# Editing a minibinder against a nuclear transport factor 2 family protein

The target was a nuclear transport factor 2 family protein from *Trebonia* sp.

Target sequence: MTDQTDAFLTAWTTAEQAGDVRTLDQLLTAGFYGVGPMGFILPKTAWLARHQAGDLAYTSFGLDQVQADGHGEVTVVTARHTSAGTYQDRPVPEAARATLVIVSEGGTRKLAVIHLSFIAGTRGAPALLGPALQAGQDAPQ

Starting binder: ENIWKQLDGLTDEDKIEKIRKAANEAAKYLDPEDYKRMKKLIDEQAEIAKNSEDGLEEFKYFITHFLLFLPKSR

Modelled complex:
Amino acid sequence: MTDQTDAFLTAWTTAEQAGDVRTLDQLLTAGFYGVGPMGFILPKTAWLARHQAGDLAYTSFGLDQVQADGHGEVTVVTARHTSAGTYQDRPVPEAARATLVIVSEGGTRKLAVIHLSFIAGTRGAPALLGPALQAGQDAPQ
Amino acid sequence: ENIWKQLDGLTDEDKIEKIRKAANEAAKYLDPEDYKRMKKLIDEQAEIAKNSEDGLEEFKYFITHFLLFLPKSR
């Protein structure tokens, strides 16, 4: 991972953590969209609106297990997204798998897409079965 | 307004049932096929929660995750 990629990811995660919609507007492409772990698409306006409603308050928002792959003006990052905080007074999910598409527009790096998926067994992911059932169950289909 | 505020005084099972119903109402604005799949998932997660020691809290985390990334219907 290059220093420029790391600097961009630091700027973006800092802005998401702070709910800094003005900075996020500059860091995201005009056509930005996020895909939530249920598979629903949030355009840029809907992504930002989550911060503007006063319902979302992160105390941390970060990435680890970061792998970046660059091809010209595009960088693809995979990472584990981790967070803490509240949404509508409830704890946010602890983790998700993230894929990020970072593009260069006029020499400026911007996030074009984030795609999230569940990490099984983490809080906020769907439970597969109860703990006792998971331990030895041949589940019917 | 908030599905979490109307739960005081209920048993865990009754809380899960109220949350399940509210989440399904929120899901109704999805495309019909997505609604079908989401309702099935929400109902299944509610059943798992009713049969698990910390099921209510795990169900709340799941529903919060669902709501956090649910496209608004407005």

All structures and effects on binding were predicted by computer rather than measured.

## Design 1: H65M

H65, in the binder's third helix, lay against target P37, P93, F118 and G124 and hydrogen-bonded to the G124 backbone. With methionine there, predicted affinity rose, and this design became the baseline.

M65 gave up the hydrogen bond but kept those neighbours and added target M38. Nearby, binder Y61 gained a hydrogen bond to the backbone of target E94, while binder Q45 lost touch with target P126 and A127. The largely nonpolar pocket probably suited a side chain more hydrophobic than histidine.

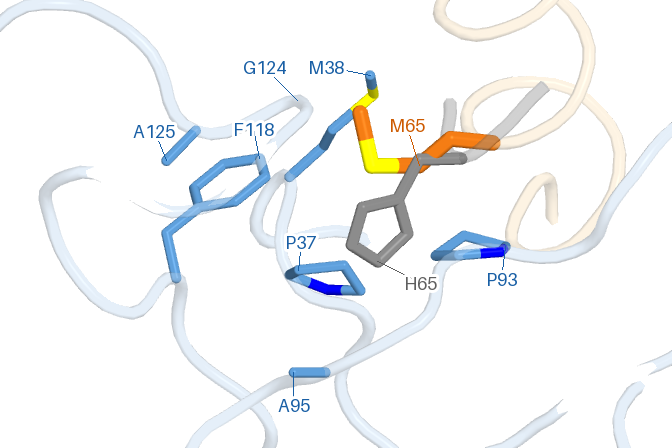
H65M, with the old side chain in gray, the new one in orange, and target residues including P37, M38, P93 and F118 in blue. These views use one predicted model apiece and draw its polar contacts as dashes; the text counts only contacts that most of the models share.

## Design 2: Y61Q

Binder Y61, a helical turn earlier, touched target P93, R123 and G124, besides bonding to the E94 backbone. Glutamine left predicted affinity about the same, and the baseline stood.

Q61 touched only target R123, but binder Q45 returned to target P126 and A127, which may have offset the loss of the ring.

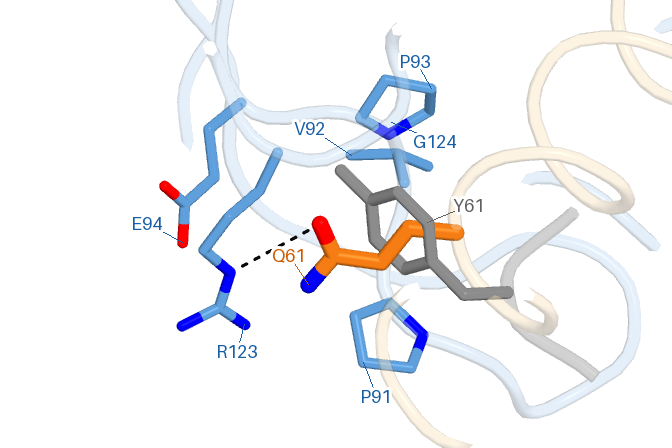
Y61Q beside target P93, E94, R123 and G124.

## Design 3: Q45H/Y61H/L68E

Binder Q45, in helix 2, had no stable target contact in the baseline. In helix 3, Y61 lay against target P93, R123 and G124, and L68 sat among target L56, Y87, V92 and P93. The combination was predicted to bind more weakly and was dropped.

H45 found no lasting partner, and H61 hydrogen-bonded to target R123. E68 formed hydrogen bonds with target Y58 and, through its own backbone, R50, but lost L56, Y87 and P93. Placing a carboxylate in a hydrophobic pocket was a likely cost, although the three edits were not separated.

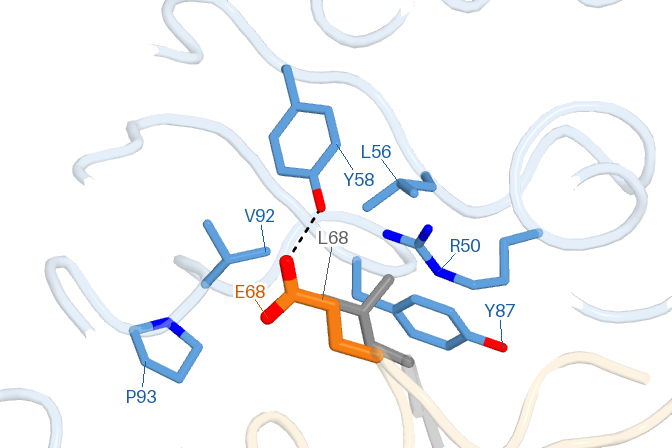
L68E among target R50, L56, Y58, Y87 and V92.

## Design 4: E57D

E57, in binder helix 3, formed a salt bridge with target R90. Shortening it to aspartate made little difference to predicted affinity, so glutamate stayed.

D57 lost the bridge and only grazed target R123. The ion pair may have been worth little, as is common where water competes for the charges.

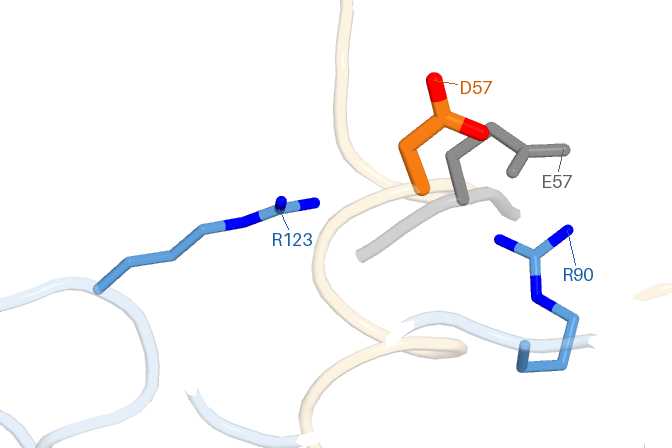
E57D with target R90 and R123.

## Design 5: E1P/S52M/F66L

The backbone of binder E1 hydrogen-bonded to target Q88, loop residue S52 had no stable contact, and F66 in helix 3 rested on target M38 and F40. Predicted affinity fell, and none of the edits was kept.

P1 lost the hydrogen bond, and M52 merely brushed target A139 and P140. L66 retained target M38 but not F40, and binder P71 parted from target L42. Lost aromatic packing could explain the fall, but either loop edit might have contributed.

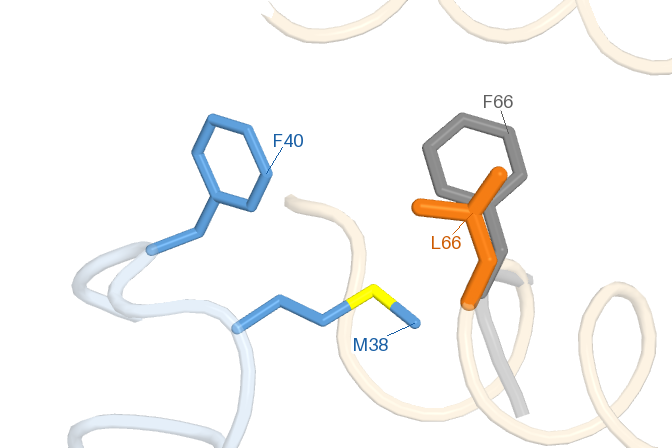
F66L next to target M38 and F40.

## Design 6: M65Y

Binder M65 occupied the pocket formed by target P37, M38, P93, F118 and G124. The tyrosine design was predicted to bind about as tightly, and methionine remained.

Y65 kept those contacts except target M38 and added a hydrogen bond to the backbone of target A95. The pocket thus seemed to accept either a flexible chain or a ring, provided it offered more nonpolar surface than histidine.

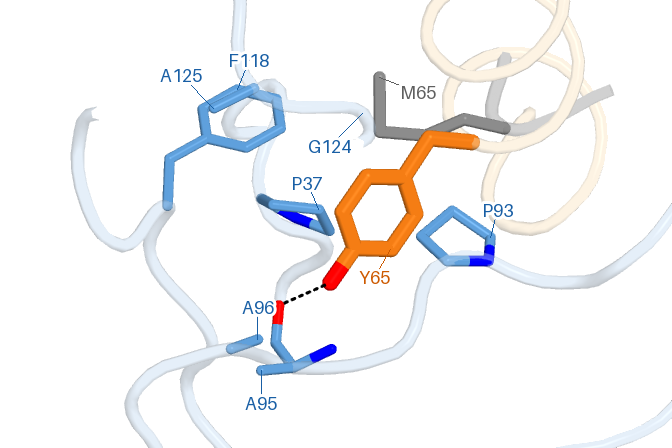
M65Y among target P37, P93, A95, F118 and G124.

## Design 7: L67S

L67, in binder helix 3, leaned on target Y87. Replacing it with serine made predicted affinity fall sharply, and leucine was retained.

S67 still touched Y87, but a small polar side chain can cover little of an aromatic ring. Binder Y61, F66 and P71 also lost contact with target P93, F40 and L42, respectively. Leucine probably both shielded Y87 and helped seat the helix, a larger role than its own contacts suggested.

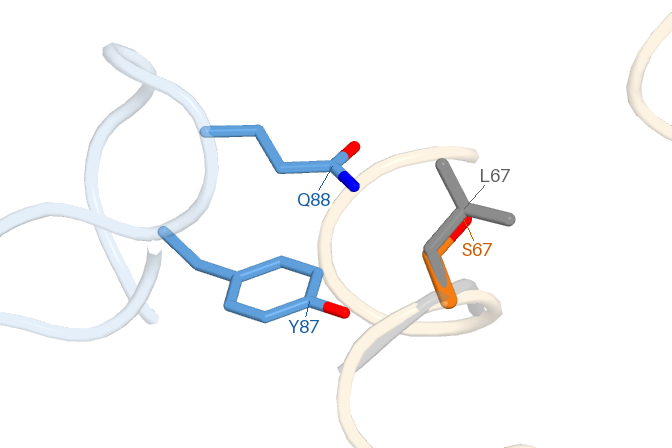
L67S beside target Y87 and Q88.

## Design 8: L68W

Binder L68 nestled among target L56, Y87, V92 and P93. With tryptophan in its place, the binder was predicted to bind more weakly, so the baseline held.

W68 kept target V92 and P93, reached P37, and made hydrogen bonds to Y58 and, through its backbone, R50. Like E68, however, it lost L56 and Y87. Binder helix 2 also lost contacts with target M38 and F40. The indole was probably too bulky to sit where leucine had.

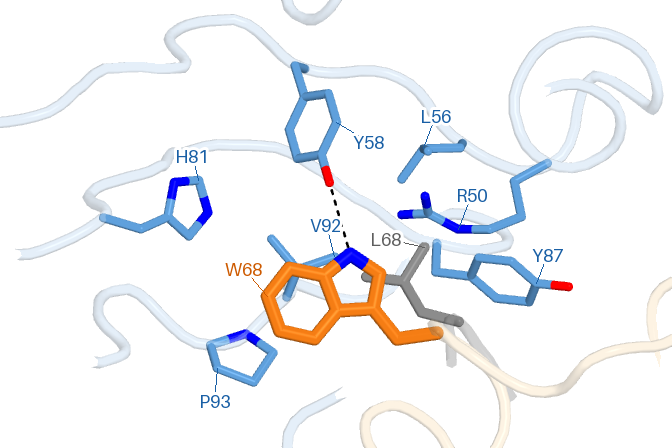
L68W with target R50, L56, Y58, Y87, V92 and P93.

## Design 9: F62V

F62, in binder helix 3, lay against target M38. Predicted affinity hardly moved with valine, and the edit was not adopted.

V62 made only glancing contact with that methionine, and the binder's own M38 lost touch with it. The ring at position 62 apparently contributed little.

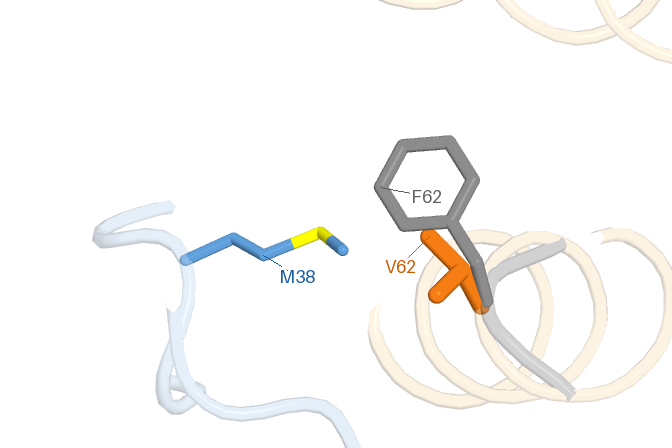
F62V next to target M38.

## Design 10: N2T

N2, in the binder's N-terminal loop, lightly touched target Q88 and D89. Threonine gave much the same predicted affinity and was not carried forward.

T2 settled against target Q88, while binder F66 lost target F40. These changes may have cancelled, or both may have been minor.

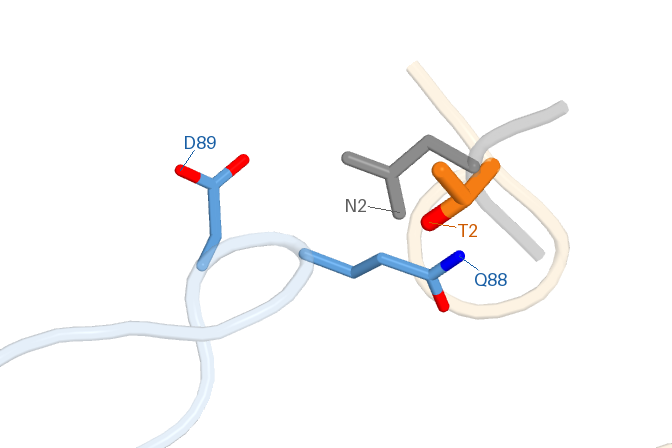
N2T near target Q88 and D89.

## Design 11: T64D

T64, in binder helix 3, contacted target Y87 and R90. The aspartate design was predicted to bind about as well as the baseline, which stayed in place.

D64 left Y87 and formed a salt bridge with R90, while binder E57 and E58 lost their bridges to target R90 and R123. The added charge seemed to redistribute ion pairs without a net gain.

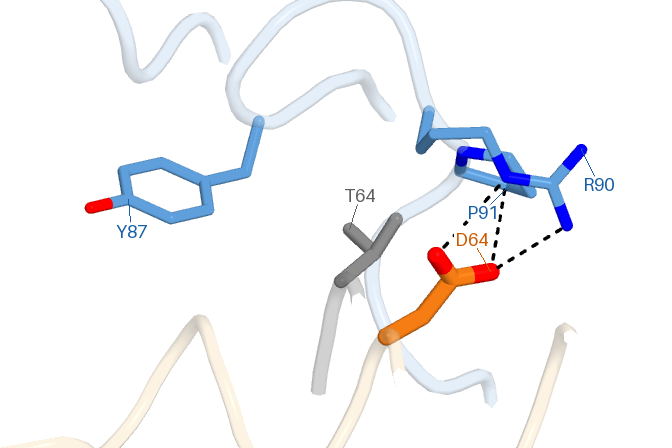
T64D beside target Y87, R90 and P91.

## Design 12: D54L

D54, in the loop before binder helix 3, had no persistent contact with the target. Predicted affinity was essentially unchanged by leucine, and aspartate stayed.

L54 found no partner either, so the position probably lay too far outside the interface for its charge to matter.

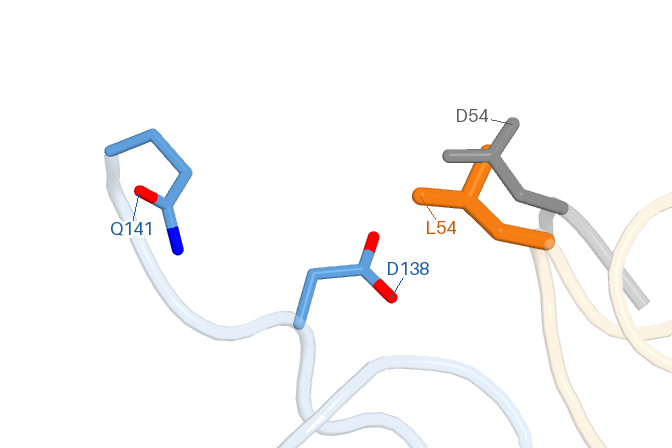
D54L with target D138 and Q141.

## Design 13: F62I

Binder F62, which rested on target M38, was next changed to isoleucine. Predicted affinity stayed level, and the baseline kept phenylalanine.

Like valine, I62 only skimmed the methionine. Together, the two designs suggested that a smaller hydrophobic side chain sufficed here.

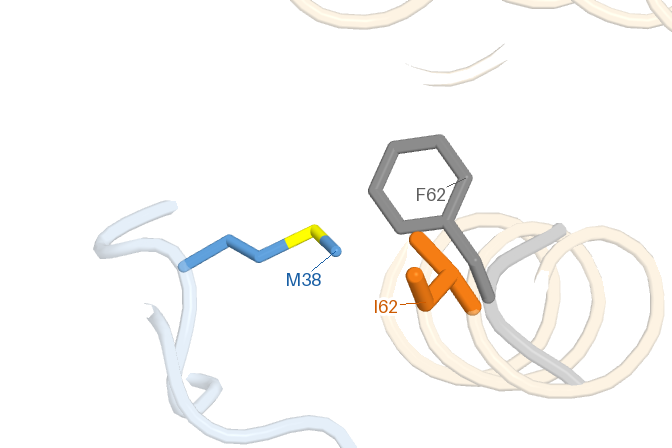
F62I next to target M38.

## Design 14: N2L

Binder N2, at the fringe of target Q88 and D89, was replaced with leucine. No appreciable change in predicted affinity followed, and the edit was set aside.

L2 had no stable contact, and the binder shifted on the target. Its Q45 regained target P126 and A127, while its Y61 and M65 lost some contacts. As with threonine, the side chain at position 2 seemed to matter little to the outcome.

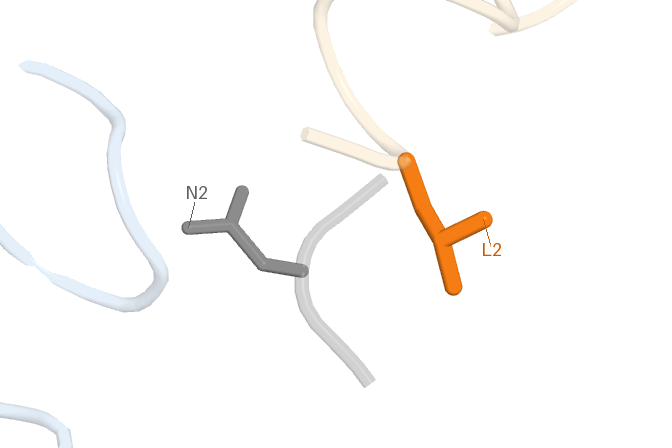
N2L, with the old binder overlaid on the new pose and no target residue close enough to be drawn.

## Design 15: W4F/K21I/K60M

W4, in the binder's N-terminal loop, lay against target Q88 and R90 and hydrogen-bonded to Q88. Binder K21, in helix 1, had no stable target contact, while K60, in helix 3, pressed against target R90, bringing like charges together. This design was predicted to bind more tightly and became the baseline.

F4 and M60 both touched R90, and I21 remained out of contact. Binder N2 and Q45 gained hydrogen bonds to the backbones of target Q88 and A127, respectively. Methionine plausibly preserved lysine's packing while removing its repulsion, but no edit was tested alone, so the gain belonged to the set.

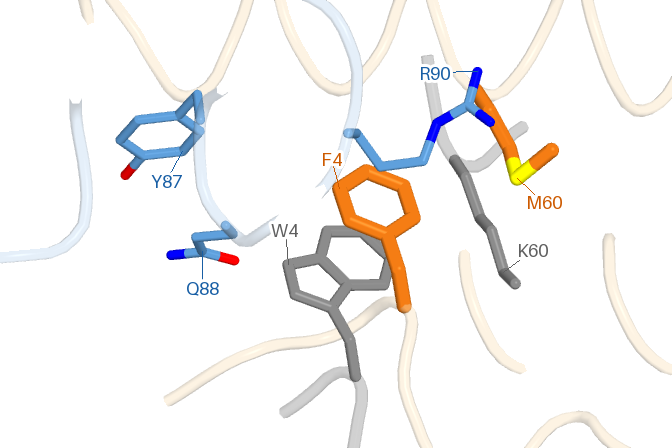
W4F and K60M around target Y87, Q88 and R90.

## Design 16: L68I

In the new baseline, binder L68 touched target L56 and Y87. Predicted affinity rose with isoleucine, and the edit was kept.

I68 held both neighbours and also reached target V92, which leucine had touched in the earlier baseline. Isoleucine matches leucine in size but branches closer to the backbone. That shape probably fitted the pocket better, without the charge of glutamate or the bulk of tryptophan.

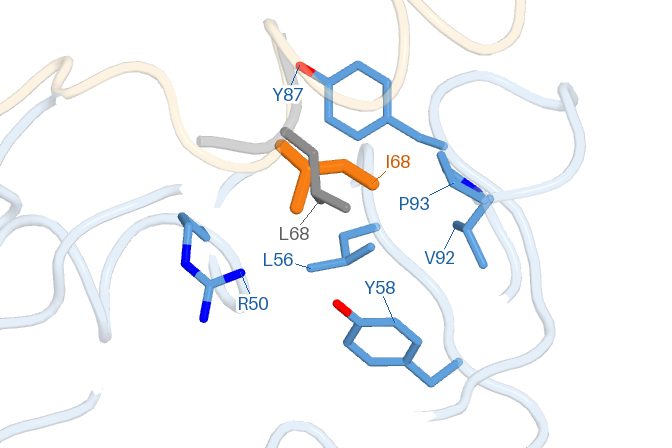
L68I among target L56, Y58, Y87, V92 and P93.

## The final design: W4F/K21I/K60M/H65M/L68I

Design 16 was the best overall and was predicted to bind far more tightly than the starting binder, with a confidently modelled interface.

Final binder: ENIFKQLDGLTDEDKIEKIRIAANEAAKYLDPEDYKRMKKLIDEQAEIAKNSEDGLEEFMYFITMFLIFLPKSR

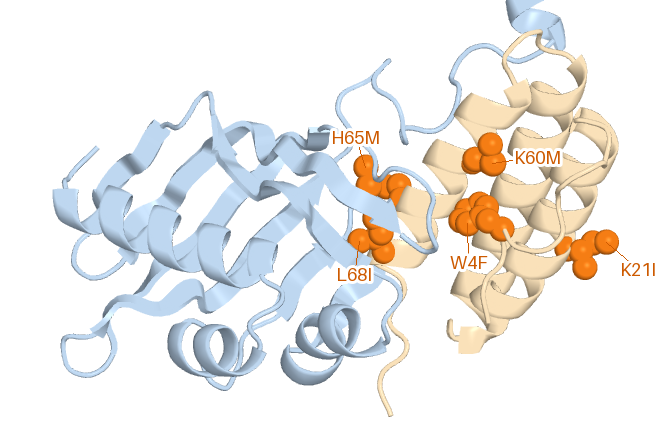
The whole final complex, with the target in pale blue, the binder in pale orange, and the side chains changed from the start as orange spheres.

## What the predictions favored

Binder helix 3 carried most of the modelled interface, and the predictions favored a hydrophobic face along it. Position 65 did best with methionine or tyrosine against target P37, P93 and F118. Position 67 strongly favored leucine over serine beside target Y87. Position 68 favored a medium-sized aliphatic side chain, especially isoleucine, among target L56, Y87 and V92. Binder F66, on target M38 and F40, seemed worth keeping, although it was changed only in combination. Binder F69 sat among target G36, P37, W47, R50 and L116 but was never varied.

Around target R90, the predictions favored the nonpolar binder residues F4 and M60, introduced together with I21. Binder positions 2, 54, 57, 61, 62 and 64 tolerated the single edits tried, without benefit.

The predictions argued against a small polar residue at binder position 67 and a bulky ring at 68. Less certainly, they argued against a negative charge at 68 and a positive charge beside target R90. New hydrogen bonds and salt bridges did not reliably raise predicted affinity; well-fitted nonpolar side chains were the common feature of the designs that did.